Q: The target is a bacterial DUF211 domain-containing protein: MVFVKRIVLDVLKPHQPNALEFSSSIAKAGSDYRVHLTVIEVDERTETLQIEVVGNAIDFEAVQSTISDMGGSLHSIDEVEVQSETDAG

The starting antibody Fv, numbered sequentially along each chain, is: VH: EVQLVESGAEVKKPGSSVKVSCKASGDSFLLYAISWVRQAPGQGLEWMGGIIPLFGAANYAQKFQGRVTITADESTSTAYMELSSLRSEDTAVYYCARQPINPKLAPDDGGALGVWGQGTTVTVSS VL: QSALTQPASVSGSLGQSVTISCTGSSSDIRGFFGISWYQQHPGKAPNLMIYDTKRASGVSNRFSGSKSGNTASLTISGLQAEDEADYYCSSLIDFPIYVFGGGTKLTVL

Modelled complex:
Amino acid sequence: MVFVKRIVLDVLKPHQPNALEFSSSIAKAGSDYRVHLTVIEVDERTETLQIEVVGNAIDFEAVQSTISDMGGSLHSIDEVEVQSETDAG
Amino acid sequence: EVQLVESGAEVKKPGSSVKVSCKASGDSFLLYAISWVRQAPGQGLEWMGGIIPLFGAANYAQKFQGRVTITADESTSTAYMELSSLRSEDTAVYYCARQPINPKLAPDDGGALGVWGQGTTVTVSS
Amino acid sequence: QSALTQPASVSGSLGQSVTISCTGSSSDIRGFFGISWYQQHPGKAPNLMIYDTKRASGVSNRFSGSKSGNTASLTISGLQAEDEADYYCSSLIDFPIYVFGGGTKLTVL
């Protein structure tokens, strides 16, 4: 069994919600998520973001749907960190 | 060279289900998402859904929600599409196709479906 | 839900140019992924020709893609008999979700 510990996403966000609201909503998608959001570029209508999510077992579908529900668009999965664990648990 | 090889043709009765496999060659299965696209005789291409095997994350077109299940097995580099409660209008060719999970590093096809399986014909008749 | 609109058919004579249109929302046409084009001959799988406005690897320079407003276009110059096929546009709305246009049958006269 492998668990996703960290993902780095390339995301396009509308100007609203702001970065704090956007990252906070993503962090709430899991009980132990830590979210780091970097604004890479700001255009007339949108912002290009690098979003790092760290957790013990990241639910990608929850993160994906949270981004989509806020009007964000996933462009790329840039980094993924996984950890193997024994299935004795 | 990367290839997607699909399972053989199937003849099914209405009300049954079918499960089509799509085996990817090469070592990079987890670097791609797999989509399923069908085509009824004389009709256009219709996206049914897809999966990101790395996350086990599947997305479905609304039309097929509740009838389609898409899965992947990393150990065999194989994706599966299962369609239940078959009807005669499900008679079609079913294609798998892939795209990279990081389109920025895909200079030959960007985020497009660059590699396709040969298609699996499913015939639903009584 | 996005919808991509293509003409049902177009025709052109050998050696001429033909253009196939694909009309959609601005997010489909001018989005990060743009519009891709696929060629399909009878009994064969689709083949990627254009992604956004760029040719896929190994595709003849007779095929070109462009976009303007809410319309993407595939142009085939120097029309040859083997260009007779069905052509589909597609959009990747939000990775990994796709939509296809209804398809255009190209007849070479």
């Amino acid at each position: 069994m492998v668990f996703v510990k960290r993902i780095v996403l390339d995301v396009l966000k509308p100007h609203q919600p702001n970065a704090l609201e956007f990252s906070s909503s993503i962090a709430k998608a899991g009980s132990d998520y830590r979210v780091h959001l970097t604004v890479i570029e700001v255009d007339e209508r949108t912002e290009t973001l690098q979003i790092e999510v760290v957790g013990n077992a990241i639910d990608f579908e929850a993160v994906q749907s949270t981004i989509s529900d806020m009007g964000g668009s996933l462009h790329s999965i840039d980094e993924v960190e996984v950890q193997s664990e024994t299935d004795a648990g | 060279e990367v290839q997607l090889v699909e399972s053989g043709a199937e003849v099914k009765k209405p009300g049954s289900s079918v499960k089509v496999s799509c085996k990817a060659s090469g070592d990079s299965f987890l670097l791609y998402a797999i989509s399923w696209v069908r085509q009824a005789p004389g009709q256009g291409l219709e996206w049914m859904g897809g999966i990101i095997p790395l996350f086990g994350a599947a997305n479905y077109a609304q039309k097929f929600q509740g009838r389609v299940t898409i899965t992947a097995d990393e150990s065999t580099s194989t994706a599966y599409m299962e369609l239940s409660s078959l009807r005669s209008e499900d008679t079609a060719v079913y294609y798998c196709a892939r795209q990279p999970i990081n389109p920025k590093l895909a200079p030959d096809d960007g985020g497009a479906l660059g590699v396709w399986g040969q298609g699996t014909t499913v015939t639903v008749s009584s | 839900q996005s919808a991509l609109t293509q003409p049902a058919s177009v025709s052109g004579s050998l050696g001429q140019s033909v253009t196939i249109s694909c009309t959609g929302s601005s997010s489909d046409i001018r989005g990060f992924f743009g519009i891709s084009w696929y060629q399909q001959h009878p009994g064969k799988a689709p083949n990627l020709m254009i992604y956004d406005t760029k040719r896929a690897s190994g595709v003849s320079n007779r095929f070109s893609g462009s976009k303007s407003g809410n319309t993407a276009s595939l142009t085939i110059s120097g029309l040859q008999a083997e260009d007779e096929a069905d052509y589909y546009c597609s959009s990747l709305i939000d990775f990994p979700i796709y939509v296809f246009g209804g398809g255009t049958k190209l007849t070479v006269l």

A: All structures and effects on binding here are computed predictions, plausible perhaps, but not measured.

Q: What comes of heavy Ile101 to Leu with light Phe33 to Pro?

A: The pair comes out ahead in the prediction and becomes the incumbent, the design that later steps build on. Heavy Leu101 keeps the backbone hydrogen bond and packing with target Ile77. Light Pro33 gives up target His75, while heavy Asn102 moves its hydrogen bond from target Ser76 to the Asp78 backbone, and light Phe95 gains target Ile77. The loops may settle better along this strand, though neither mutation can be credited alone.

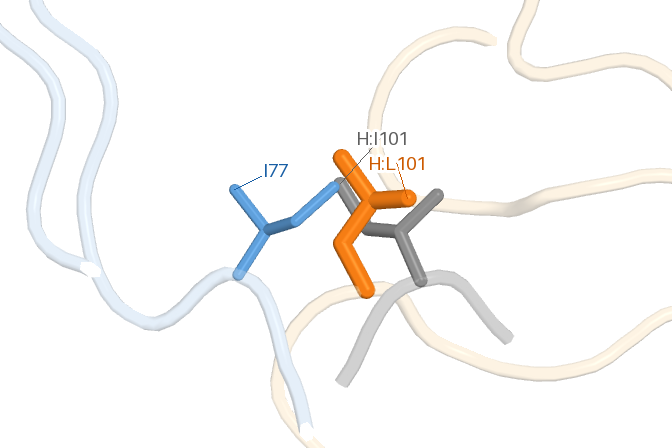
Heavy Ile101 to Leu beside target Ile77, with the old side chain gray, the new orange and the target blue. Throughout, dashed lines are the polar contacts of just the one model drawn; a bond that most other predictions lack is treated as absent in the text.

Q: And heavy Phe55 to Tyr?

A: It is predicted to be strongly deleterious, so the incumbent stays. The Phe sits in CDR-H2 against target Val4, Ile7, Phe60, Ile77 and Val80. With Tyr, the antibody cannot be placed reliably. Presumably this hydrophobic patch offers the hydroxyl no partner to replace water.

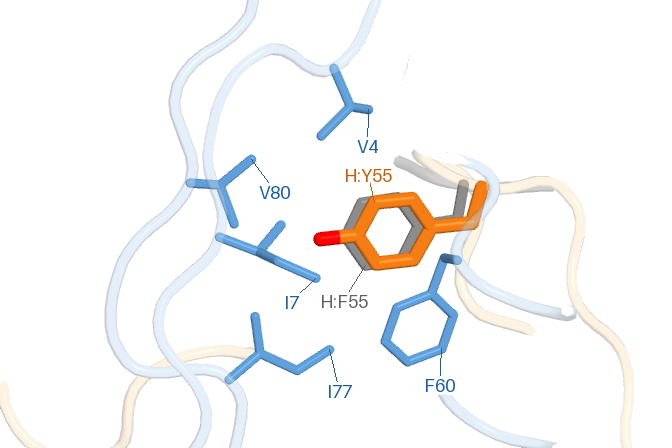
Heavy Phe55 to Tyr, with target Val4, Ile7, Phe60, Ile77 and Val80.

Q: What about heavy Ala57 to Met, Pro103 to Met and Lys104 to Ile?

A: The calculation disfavors them. Heavy Met57 adds target Gln64 to its contacts with Phe60 and Glu61, but heavy Met103 loses the proline's contact with target Ser76. Heavy position 104 has no stable contact either way. Removing proline may also loosen CDR-H3.

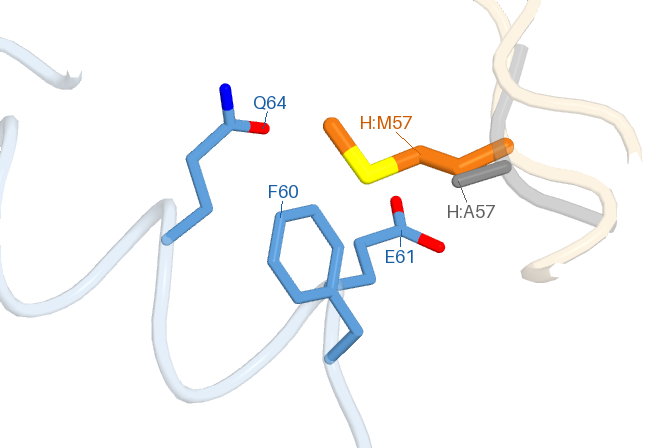
Heavy Ala57 to Met, with target Phe60, Glu61 and Gln64.

Q: How does heavy Phe55 to Ser fare with light Phe32 to His?

A: It falls far behind in the prediction. The original rings meet the hydrophobic patch and target His75, respectively, and the variant has no trustworthy placement. Small, polar Ser probably leaves the patch uncovered, although the light mutation may contribute.

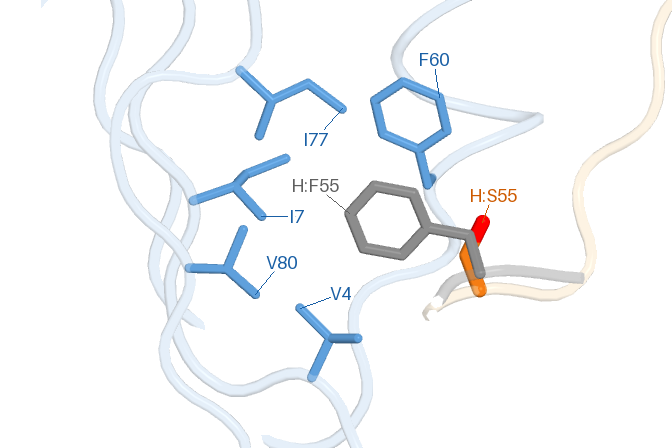
Heavy Phe55 to Ser, with target Val4, Ile7, Phe60, Ile77 and Val80.

Q: Suppose the step is light Phe95 to Trp?

A: That is computed to be unfavorable. This CDR-L3 residue still touches target Leu74, His75 and Ile77, but its backbone hydrogen bond to target Gln64 disappears, and heavy Ile52 leaves target Ile77. The larger ring may shift the antibody, at a cost that new CDR-H3 contacts do not repay.

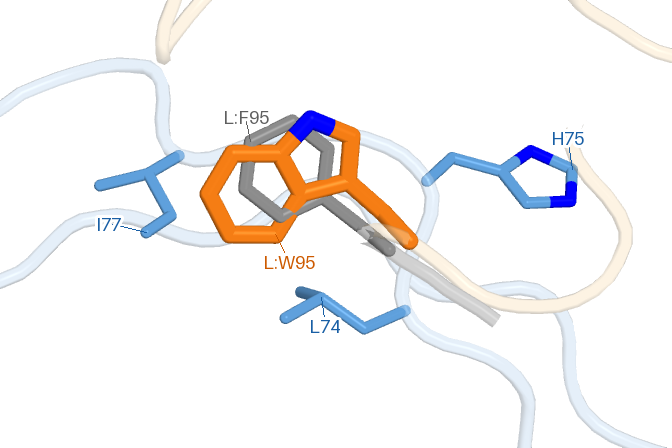
Light Phe95 to Trp, with target Leu74, His75 and Ile77.

Q: What of heavy Ala57 to Ile, with light Leu92 to Asn and Pro96 to Asp?

A: Together they come out behind in the prediction. Heavy Ile57 reaches the same residues as Ala. Light Asn92 loses a glancing contact with target His75, and light Asp96 grazes target Gln64. The cost may lie next door: light Phe95 loses its bond to that Gln, and heavy Ile52 separates from target Phe60 and Ile77.

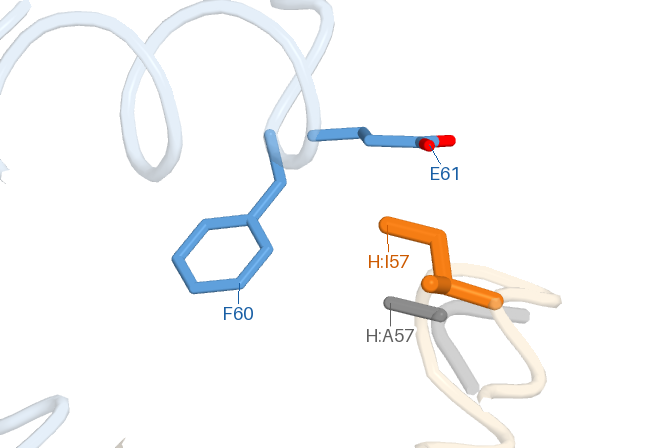
Heavy Ala57 to Ile, with target Phe60 and Glu61.

Q: And heavy Leu54 to Trp, Phe55 to Ile and Lys104 to Gln?

A: This step is strongly disfavored by the calculation. No dependable complex emerges, so the new contacts are unknown. Heavy Leu54 and Phe55 both lie against target Val80 in the incumbent, while heavy Lys104 has no lasting partner, which suggests that reshaping CDR-H2 is the trouble.

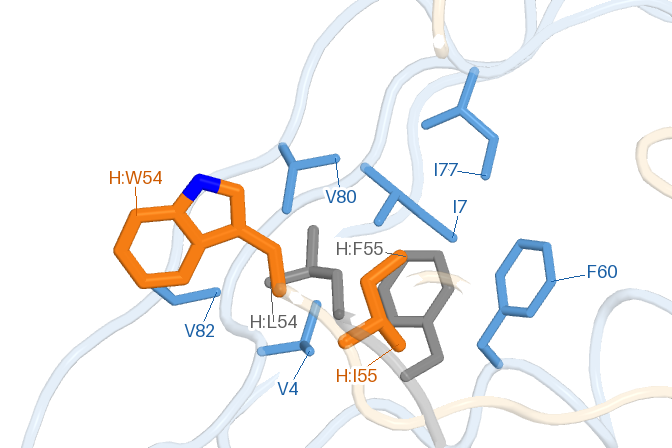
Heavy Phe55 to Ile and Leu54 to Trp, with target Val4, Ile7, Phe60, Ile77, Val80 and Val82.

Q: How about heavy Leu31 to Ala and Asp109 to Glu, with light Tyr98 to Phe?

A: The trio is predicted to be beneficial and joins the incumbent. These positions, in CDR-H1, CDR-H3 and CDR-L3, make no consistent contact with the target before or after, so the contacts do not explain the gain.

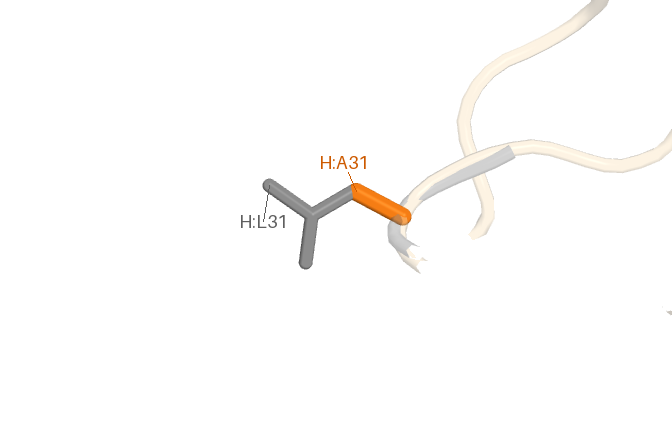
Heavy Leu31 to Ala, with no target residue near enough to draw.

Q: What happens with heavy Phe55 to Met and Ala57 to Asn?

A: The result is computed to be unfavorable. Heavy Met55 holds target Phe60, Ile77 and Val80 but loses Val4 and Ile7, and heavy Asn57 loses target Glu61. A flexible hydrophobic chain seems to replace the ring only in part.

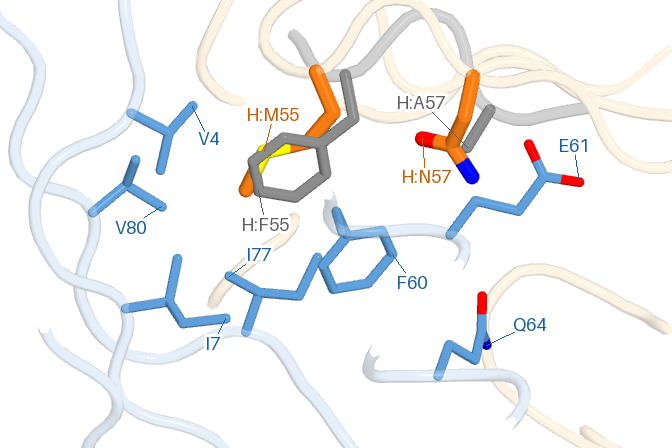
Heavy Phe55 to Met and Ala57 to Asn, with target residues including Val4, Ile7, Phe60 and Glu61.

Q: And light Phe32 to Leu?

A: The calculation favors it, and it is carried forward. The Phe touches target His75, whereas Leu has no regular partner. Instead, light Pro33 takes up that His and light Ile29 reaches target Arg45. The smaller side chain probably lets CDR-L1 reseat so that its neighbors engage.

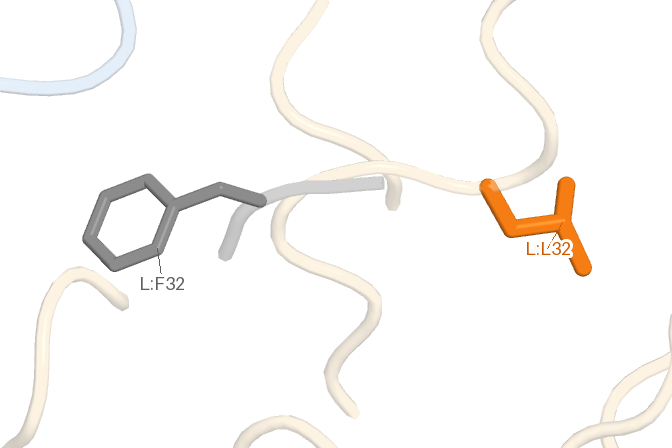
Light Phe32 to Leu, with the old binder overlaid on the new pose and no target residue near enough to draw.

Q: What do heavy Asn102 to Phe and light Ile29 to Val do?

A: They land far behind in the prediction. Heavy Phe102 spreads along target Ile77 through Val80 but cannot make the Asn's hydrogen bond to the target Asp78 backbone. Heavy Leu101 also loses its backbone bond to target Ile77, and the shorter light Val29 lets go of target Pro14 and Arg45. Extra packing and a salt bridge from heavy Lys104 to target Asp10 apparently cannot compensate.

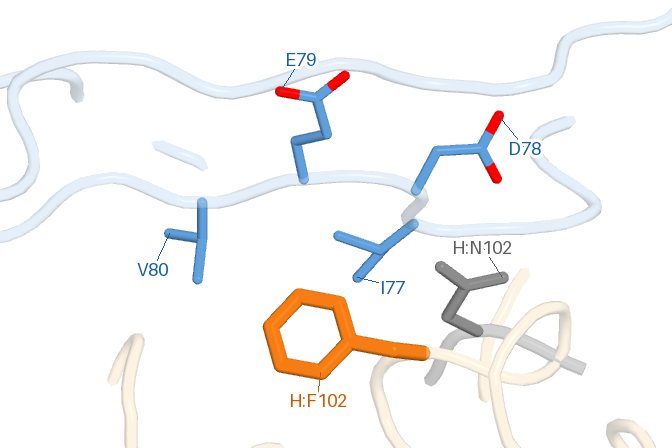
Heavy Asn102 to Phe, with target Ile77, Asp78, Glu79 and Val80.

Q: What about heavy Leu101 to Phe, Asn102 to Phe and Pro103 to Ile?

A: These are computed to be highly unfavorable. Both rings reach target Val80, and heavy Ile103 still meets target Ser76. However, the hydrogen bonds to the target backbone at Ile77 and Asp78 vanish, as does the one from light Asp94 to target Gln64. This strand seems to need polar partners more than added bulk.

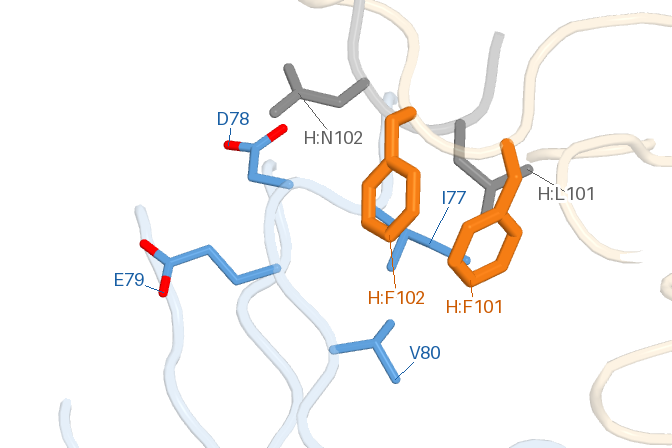
Heavy Asn102 to Phe and Leu101 to Phe, with target Ile77, Asp78, Glu79 and Val80.

Q: And heavy Phe55 to Leu with light Arg30 to Ser?

A: The combination is predicted to be severely deleterious. Heavy Leu55 retains target Val4 and Phe60 but misses Ile77 and Val80. Light Ser30 loses the Arg's contact with target Leu12, and light Ile29 leaves target Arg45. Both replacements may simply lack reach.

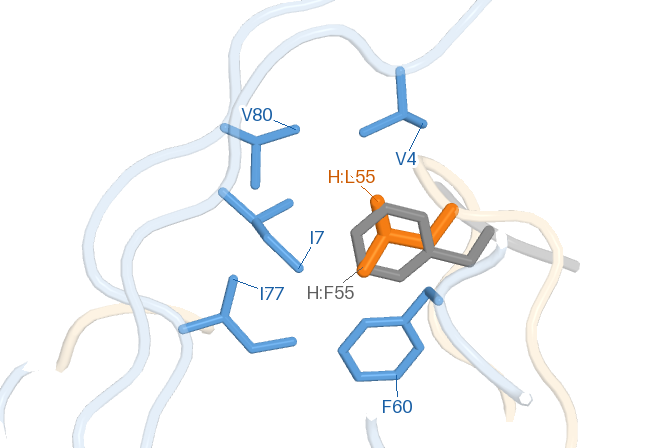
Heavy Phe55 to Leu, with target Val4, Ile7, Phe60, Ile77 and Val80.

Q: How does heavy Ile52 to Leu do with light Ser26 to Arg and Asp94 to Glu?

A: The calculation heavily disfavors this step. Light Glu94 keeps a hydrogen bond to target Ser68 but loses those to Gln64 and the Leu74 backbone, perhaps because it is too long. Heavy Leu52 loses target Ile77. Light Arg26 drops a faint contact with target Arg45, and light Ile29 and Pro33 leave target Arg45 and His75, respectively, so the damage may be shared.

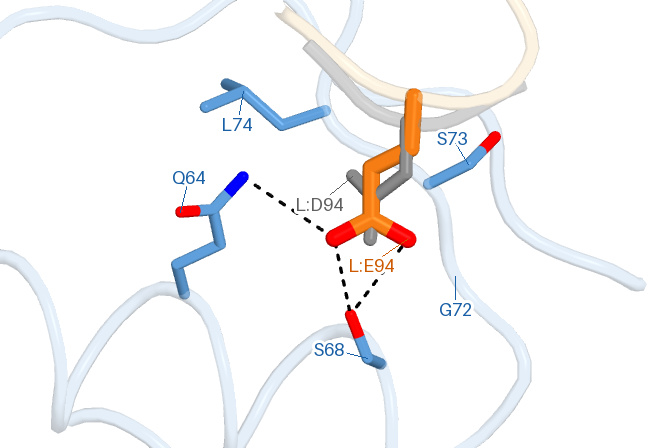
Light Asp94 to Glu, with target Gln64, Ser68, Gly72, Ser73 and Leu74.

Q: What does heavy Phe55 to Tyr do on the present incumbent?

A: Again it comes out far behind in the prediction. Where Phe covers target Val4, Phe60, Ile77 and Val80, Tyr yields no credible complex. The intervening mutations seem to make the hydroxyl no more acceptable.

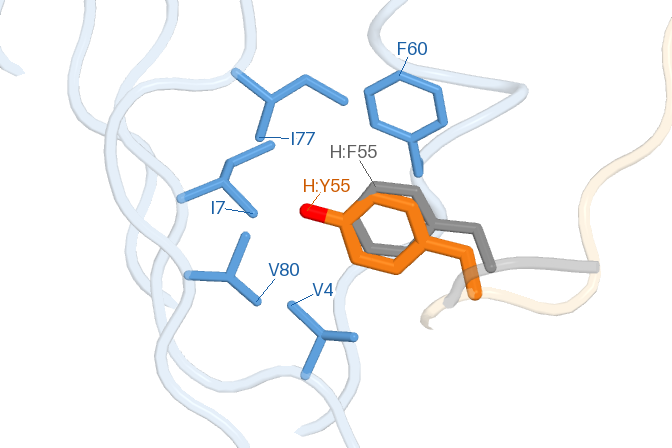
Heavy Phe55 to Tyr, with target Val4, Ile7, Phe60, Ile77 and Val80.

Q: And light Arg30 to Glu with light Phe95 to Tyr?

A: That pair is computed to be very unfavorable. Light Tyr95 preserves the Phe's contacts, but light Glu30 loses target Leu12, light Ile29 loses target Arg45, and light Asp94 loses its bond to target Gln64. The charge reversal may displace CDR-L1, though the hydroxyl could matter too.

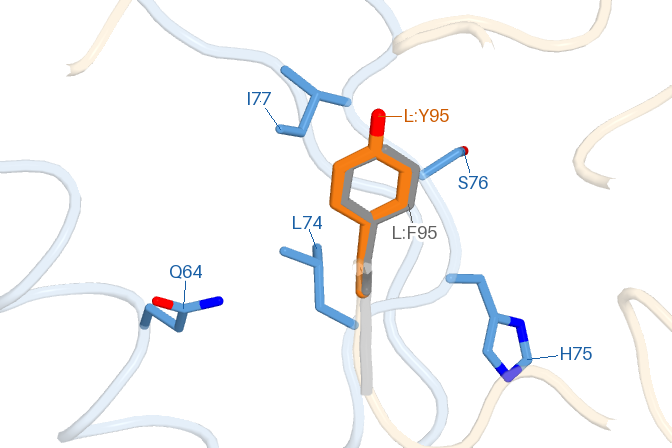
Light Phe95 to Tyr, with target Gln64, Leu74, His75, Ser76 and Ile77.

Q: Which design is best overall?

A: The incumbent, which is far ahead of the start in the prediction and has a confidently modelled interface. It carries heavy Leu31 to Ala, Ile101 to Leu and Asp109 to Glu, plus light Phe32 to Leu, Phe33 to Pro and Tyr98 to Phe: VH: EVQLVESGAEVKKPGSSVKVSCKASGDSFLAYAISWVRQAPGQGLEWMGGIIPLFGAANYAQKFQGRVTITADESTSTAYMELSSLRSEDTAVYYCARQPLNPKLAPDEGGALGVWGQGTTVTVSS VL: QSALTQPASVSGSLGQSVTISCTGSSSDIRGLPGISWYQQHPGKAPNLMIYDTKRASGVSNRFSGSKSGNTASLTISGLQAEDEADYYCSSLIDFPIFVFGGGTKLTVL

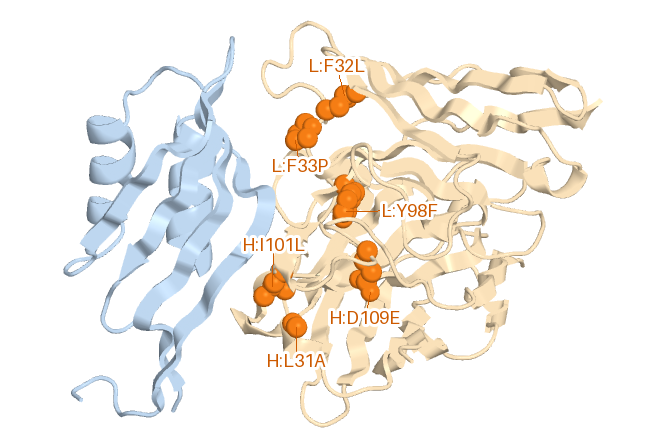
The final complex, with the target pale blue, the binder pale orange and side chains that differ from the start as orange spheres.

Q: What does this target want from a binder?

A: The predictions favor Phe at heavy 55 on the target's hydrophobic patch, flanked by heavy Ile52, Leu54 and a small Ala57. Along the strand, they favor heavy Leu101 and Asn102 bonding to the backbone of target Ile77 and Asp78, and a short, acidic light Asp94 and aromatic Phe95 bonding to target Gln64 and Leu74. In CDR-L1 they prefer Leu to Phe at light 32, with light Ile29, Arg30 and Pro33 making the contacts.

They disfavor Tyr at heavy 55 and Trp at light 95. Less certainly, since those mutations come in combinations, they also disfavor smaller residues at heavy 55, shorter ones at light 29 and 30, and trading hydrogen bonds for bulk at heavy 102 or light 94.